# A minibinder against ribosome-binding factor A

A phenylalanine on a loop of ribosome-binding factor A marks this binding site, alongside strand residues and helical surfaces that mix charged and hydrophobic side chains. The binder was a three-helix miniprotein of 64 residues.

Target sequence: MTTRAIRVSEVIRRELSWCFQREVELEGLVLTISAVETSADLKEASIFVSLFDASIPEENLLMILNRHRNEWQKWIGKRLQSKFTPRLTFKIDNSLDRGDRVLRLIEELDKETNTDS

Starting binder: PPSPAELNRRFDRVERSILRRFPFSGEDRRHFLRLFAQLRRKALEDPSLYRPAVAFAYKAAARQ

Predicted starting complex, target first:
Amino acid sequence: MTTRAIRVSEVIRRELSWCFQREVELEGLVLTISAVETSADLKEASIFVSLFDASIPEENLLMILNRHRNEWQKWIGKRLQSKFTPRLTFKIDNSLDRGDRVLRLIEELDKETNTDS
Amino acid sequence: PPSPAELNRRFDRVERSILRRFPFSGEDRRHFLRLFAQLRRKALEDPSLYRPAVAFAYKAAARQ
């Protein structure tokens, strides 16, 4: 994979995380960007977003994200210092809600001695 | 259900475990800690969310 595509993905992840934090329509939602995949030609970027506790329907979350896409593309373009900004496509990633693989780690942490048991 | 004080102690241990296990840059660490605080707040409001919140936190950290 090209170093340029990796760098663009890192900028997008960082800048969108900031945009999400400031967005009133996302207030009260616990969400994170789990991956950014930028095409080799730098024209497209897929943004995988994970929402904790399914607090709103996925369709509603996508609607909110898509409403701000153009604004956030302009914001990111200023930070990329390039002539072109990848078109953002938002996708929902449900894998973070499935905790089966980390359940043992949670159990190990719960076994640790604490001062107030 | 665990008391708020017990839940906070558990979240403190989880935070330390995650920061030990996963490399974070300065900005990634700040973003993660903000996410973690949101997860902690949800679990303090509804203790049944403790296990899902911790799982979500670990998976989010692993994607860094």

Every structure here was computed, and every binding outcome is a prediction from those models, not a measurement.

At the start, binder residues L39, K42, L49, P52, A53 and F56 surrounded that phenylalanine, target F52. Each set of edits was made on the best binder so far, the working design, and was carried forward only if it improved the prediction.

## Design 1: R9N/S17Y/A60V

Binder S17 lay against target L109, A60 grazed target T32, and R9 had no steady partner. Once these edits were made, the binder was predicted to grip more loosely than the starting design. Y17 met target L105 instead and V60 packed against T32, while binder R63 left target S34. These contacts did not reveal which edit was responsible.

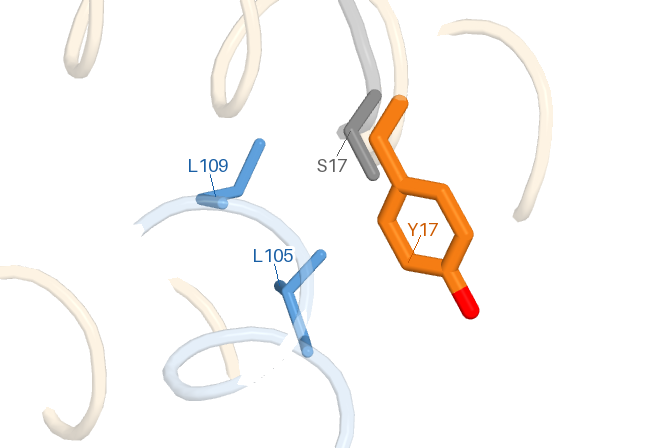
S17Y near target L105 and L109, with the old side chain gray, the new one orange and target residues blue. These views use one predicted model apiece and draw its polar contacts as dashes; some don't hold up in repeat predictions, and the text doesn't count them.

## Design 2: F56L/R63K

In helix 3, F56 touched target T32, S50, L51, F52 and L96. R63 met target S34, formed a salt bridge with D93 and hydrogen-bonded to S95. Predicted affinity was severely compromised, and the binder could not be placed reliably. Leucine probably could not cover the ring's broad footprint, though the lysine may also have contributed.

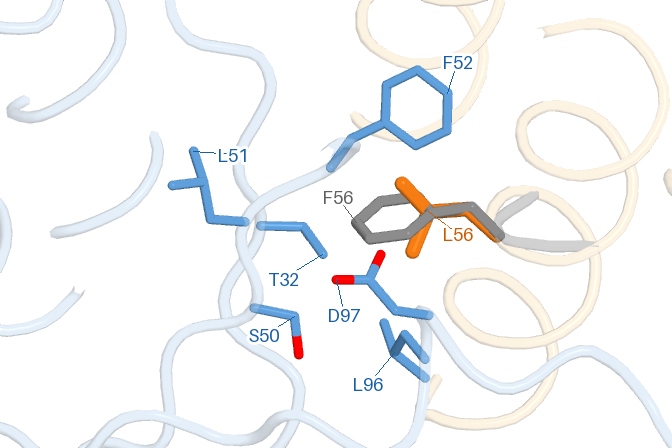
F56L, laid onto the earlier pose, among target T32, S50, L51, F52 and L96.

## Design 3: H31Y/R34L

In helix 2, H31 rested on target S17, and R34 hydrogen-bonded to target Q21. In the modelled complex, this variant bound more favorably and became the working design. Y31 reached target R14 as well as S17, while L34 only brushed Q21. The larger ring may have outweighed the lost hydrogen bond, but neither edit was tested alone.

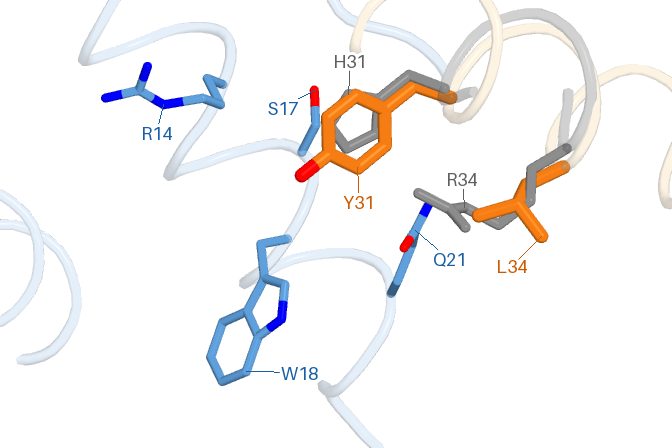
H31Y/R34L beside target R14, S17, W18 and Q21.

## Design 4: L39V/F56I

Binder L39 contacted target V30 and F52, and F56 spanned the patch around target T32 and F52. Under these edits, computed affinity moved sharply downward, leaving no dependable pose. Two smaller, beta-branched side chains probably underfilled the hydrophobic center, and they also tend to suit helices less well than leucine.

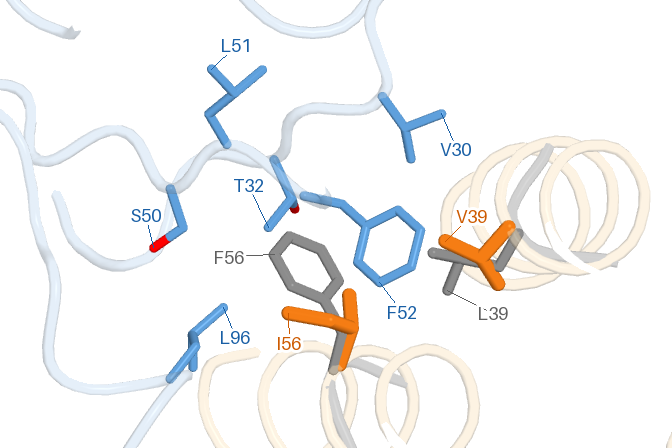
L39V/F56I, laid onto the earlier pose, with target V30, T32 and F52.

## Design 5: Q38E/L39S

Both old residues touched target V30, and L39 also met F52. For this variant, predicted affinity fell far below that of the working design. S39 kept both partners and E38 added target G28, while binder L35 shifted from target T32 to V30 and L31. The likely cost was placing a charge and a small hydroxyl against a greasy surface.

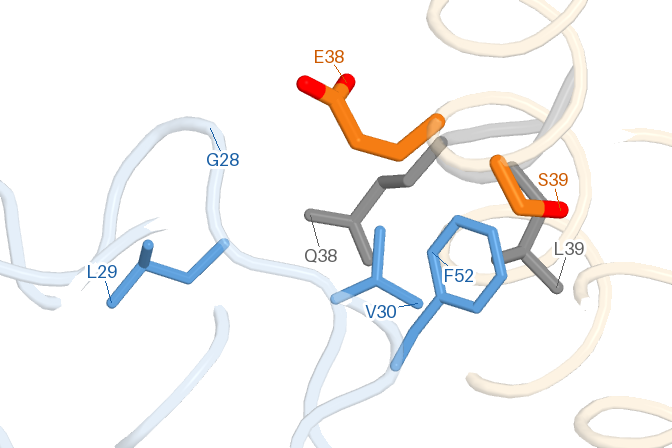
Q38E/L39S facing target G28, V30 and F52.

## Design 6: E27L/L49I/Y58H

Binder E27 lay against target R14, L49 against target F52 and D53, and Y58 against target I106. With these edits, the binder was expected to hold less tightly. L27 hardly reached R14, I49 lost D53, and H58 moved to target V102 and L105. Removing an acid beside an arginine was one plausible cost.

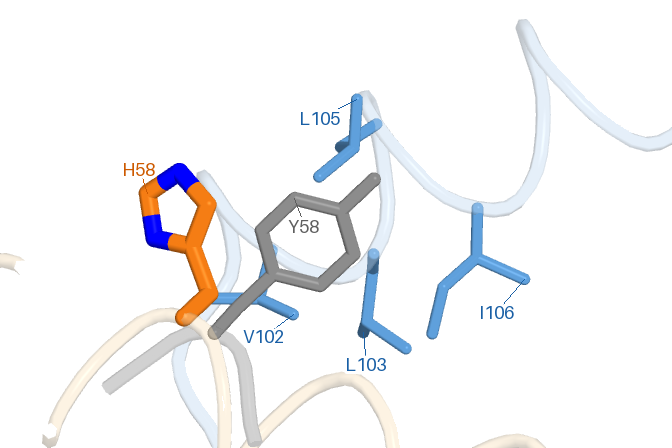
Y58H near target V102, L105 and I106.

## Design 7: R13P/L39F/R63A

Binder R13 grazed target N114, L39 sat on target V30 and F52, and R63 engaged target S34, D93 and S95. Modelled affinity was badly compromised, and no trustworthy pose emerged. Proline could have disrupted helix 1, phenylalanine could have crowded the center, and alanine could not replace the arginine's polar bonds.

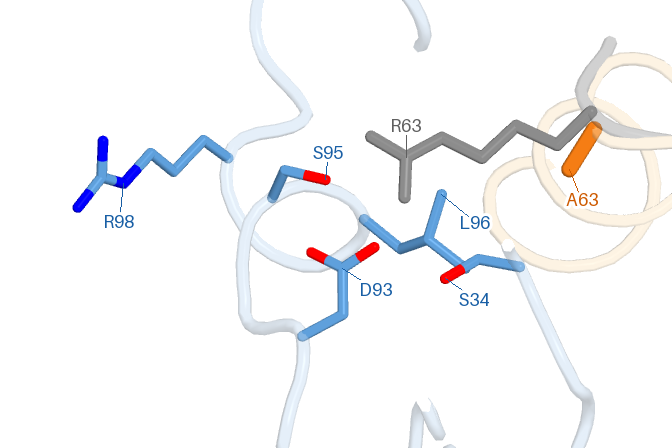
R63A beside target S34, D93 and S95.

## Design 8: Q38E/L49Y

Binder Q38 contacted target V30, and L49 contacted target F52 and D53. In the computed complex, the variant bound far less favorably than the working design. Y49 kept both partners and added a hydrogen bond to D53, but E38 nearly lost V30. This second large drop with Q38E cast suspicion on the glutamate, although it was never isolated.

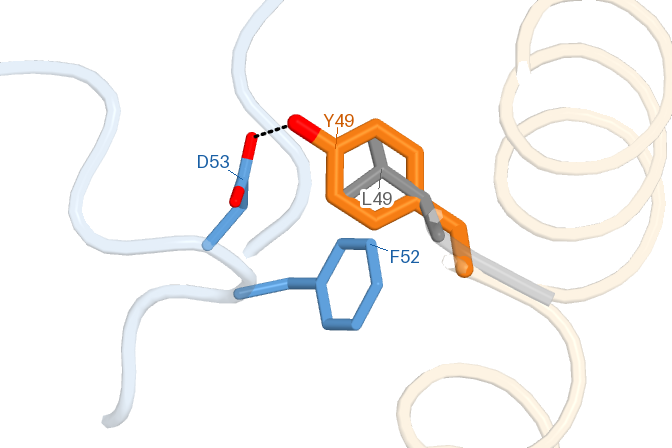
L49Y against target F52 and D53.

## Design 9: R20H/F56K

Binder R20 skimmed target T113, while F56 filled the central patch. Under this pair, predicted affinity moved downward. H20 had no steady contact, and K56 hydrogen-bonded to target S50 and kept F52 but lost T32, L51 and L96. The pose shifted, bringing helix 2 onto target W18. These new contacts may have partly offset the loss of the ring.

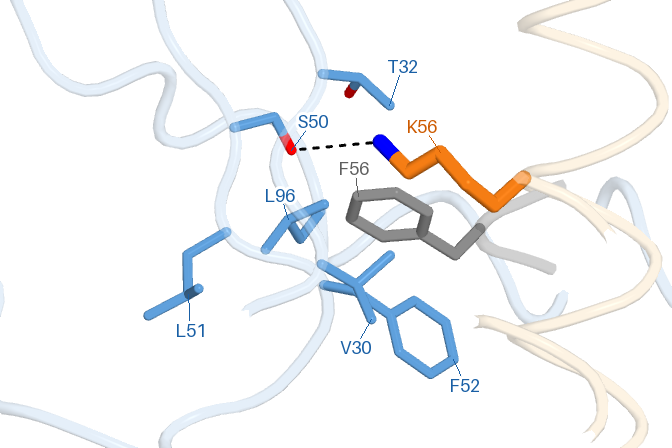
F56K among target T32, S50, L51, F52 and L96.

## Design 10: R13M/R30A/R63S

Of these three arginines, R13 scarcely reached target N114, R30 had no steady partner, and R63 held target S34, D93 and S95. Predicted affinity rose, making this the working design. M13 packed against target T113, A30 against target W18, and S63 hydrogen-bonded to the backbone of target S34. Binder L34 also gained W18, and Q38 bonded to target Q21. Shedding bulky charges may have let the helices settle closer, outweighing the lost salt bridge.

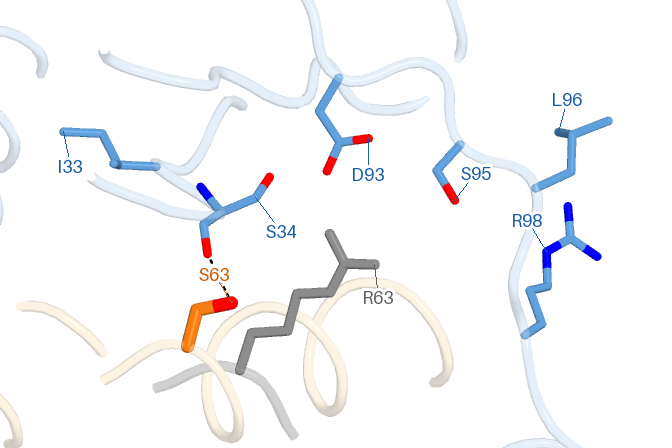
R63S near target S34, D93 and S95.

## Design 11: M13I/S25K/Y31F

Binder M13 touched target T113, and loop residue S25 grazed target R14. Y31 lay on target S17, W18 and Q21 and hydrogen-bonded to the L31 backbone. Once edited, the binder was predicted to grip about as tightly, so the working design stayed. I13 kept T113, K25 brushed target E10, and F31 kept S17 and W18, suggesting that the ring mattered more than its hydroxyl.

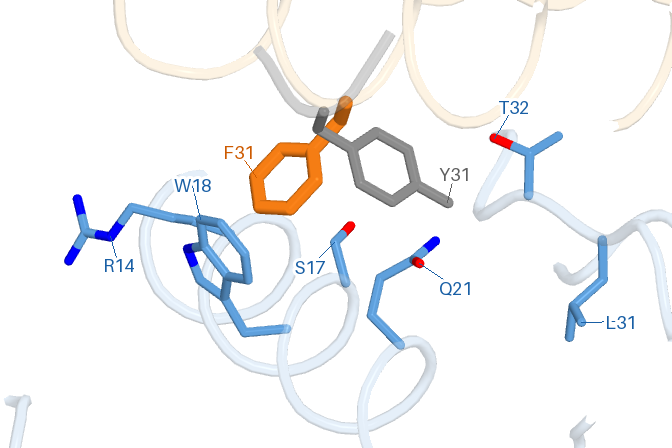
Y31F with target S17, W18, Q21 and L31.

## Design 12: E27K/Q38N

Binder E27 formed a salt bridge with target R14, while Q38 bonded to target Q21 and touched V30. Computed affinity was compromised. K27 found no steady partner, and N38 kept only V30. The reversed charge was probably repelled, and the shorter amide apparently could not reach Q21.

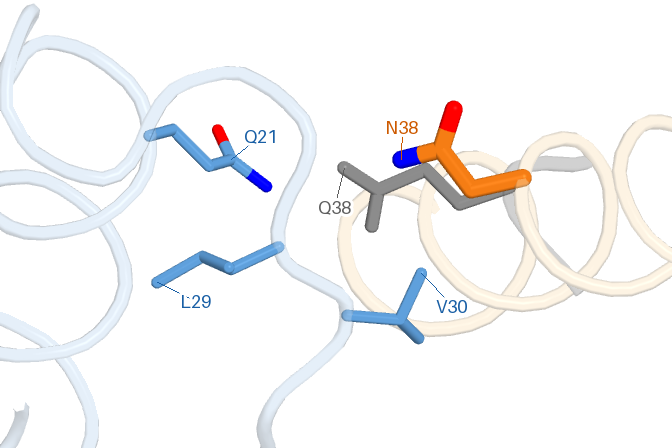
Q38N near target Q21, L29 and V30.

## Design 13: M13R/Y31A/Q38L

Binder M13 met target T113, Y31 covered target S17, W18 and Q21, and Q38 linked Q21 with V30. In the model, the variant bound far less favorably. The new R13 hydrogen-bonded to T113, but A31 merely grazed Q21 and L38 retained only V30. Losing both the ring and the amide likely loosened helix 2's hold.

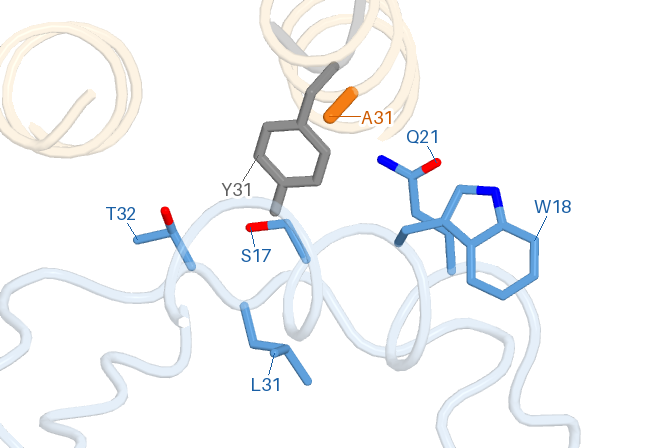
Y31A opposite target S17, W18 and Q21.

## Design 14: M13R/Y31A/L35R

Here M13 and Y31, with the same contacts as before, changed together with L35, which lightly touched target V30, L31 and T32. Expected affinity moved steeply downward, with no reliable placement of the binder. Besides the missing ring, a long charged side chain at that largely nonpolar spot may have been hard to accommodate.

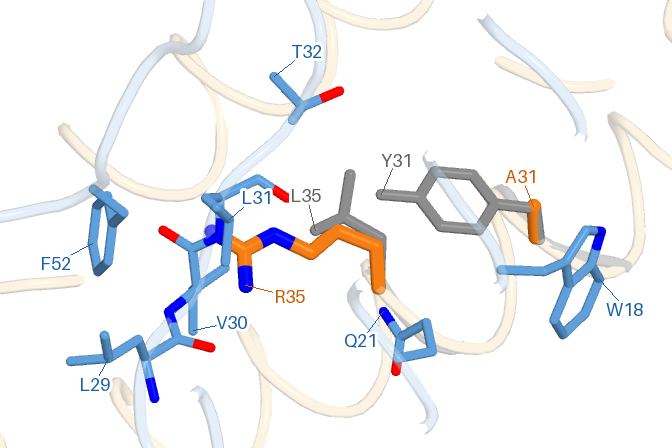
Y31A/L35R, laid onto the earlier pose, with target W18, Q21, V30, L31 and T32.

## Design 15: P52F/Y58M

Binder P52 rested on target F52, and Y58 on target L105 and L109. Predicted affinity stayed roughly level, and the edits were not kept. The new phenylalanine still met target F52, while M58 retained L105 alone. Neither position seemed to require its original side chain.

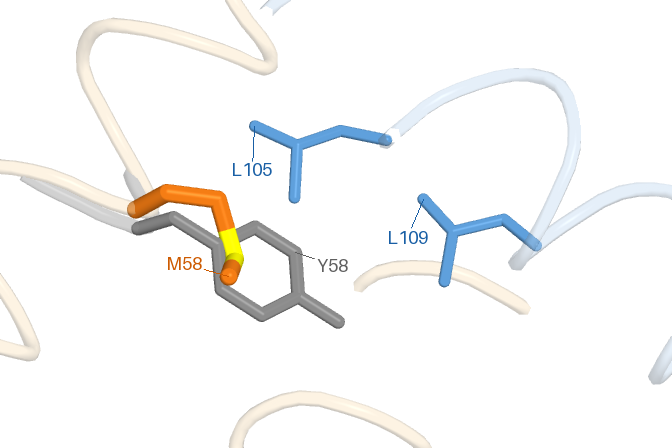
Y58M beside target L105 and L109.

## Design 16: D28S/K42Y

Binder D28 formed salt bridges with target R13 and R14. K42 bonded to the backbone of target G28 and lay along V30 and F52. After these edits, the modelled grip was looser. Y42 preserved the lysine's contacts, whereas S28 had no steady ones, which made the lost salt bridges the likelier cause.

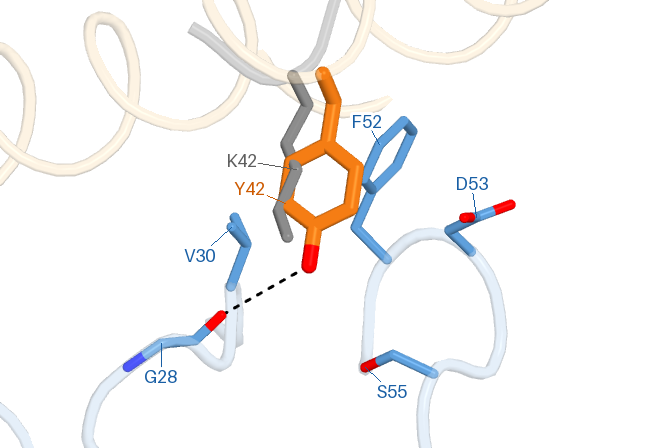
K42Y with target G28, V30 and F52.

## Design 17: G26P/P52S

Binder G26, at the start of helix 2, had no steady target contact, and P52 touched target F52. Predicted affinity improved, and both edits were kept. S52 still met F52, P26 remained without a partner, and binder E27 gained a hydrogen bond to target W18. The contacts explained little. Proline may have stiffened the start of helix 2, or serine may have relaxed helix 3.

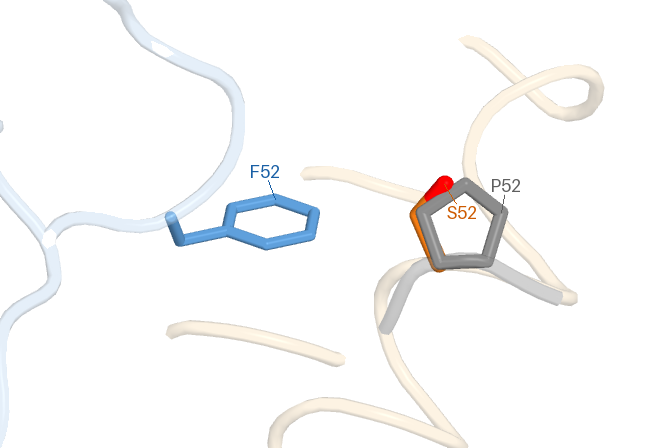
P52S against target F52.

## What this target wants

Design 17 was the best overall and was predicted to bind far better than the start. It carried R13M/G26P/R30A/H31Y/R34L/P52S/R63S.

Final binder: PPSPAELNRRFDMVERSILRRFPFSPEDRAYFLLLFAQLRRKALEDPSLYRSAVAFAYKAAASQ

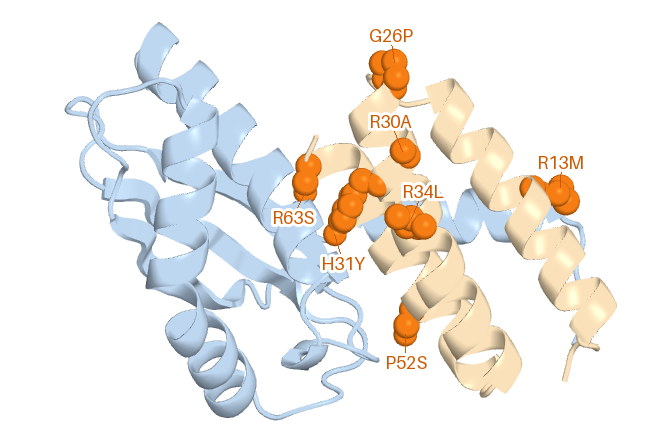
The final complex, with the target pale blue, the binder pale orange and side chains that differ from the start as orange spheres.

Because edits always came in groups, the preferences at single positions are inferences. The predictions favored a hydrophobic center, with binder F56 and L39 against target V30 and F52. Along helix 2 they favored an aromatic ring at 31 for target S17 and W18, glutamine at 38 for target Q21 and V30, and acids at 27 and 28 for target R13 and R14. Uncharged residues in place of the binder's arginines at 13, 30, 34 and 63 accompanied gains, and position 52 tolerated very different side chains.

The predictions argued against replacing binder F56 or L39, even with other hydrophobic residues. They also disfavored cutting position 31 down to alanine, putting an acid at 38, or removing the acids that faced the target's arginines.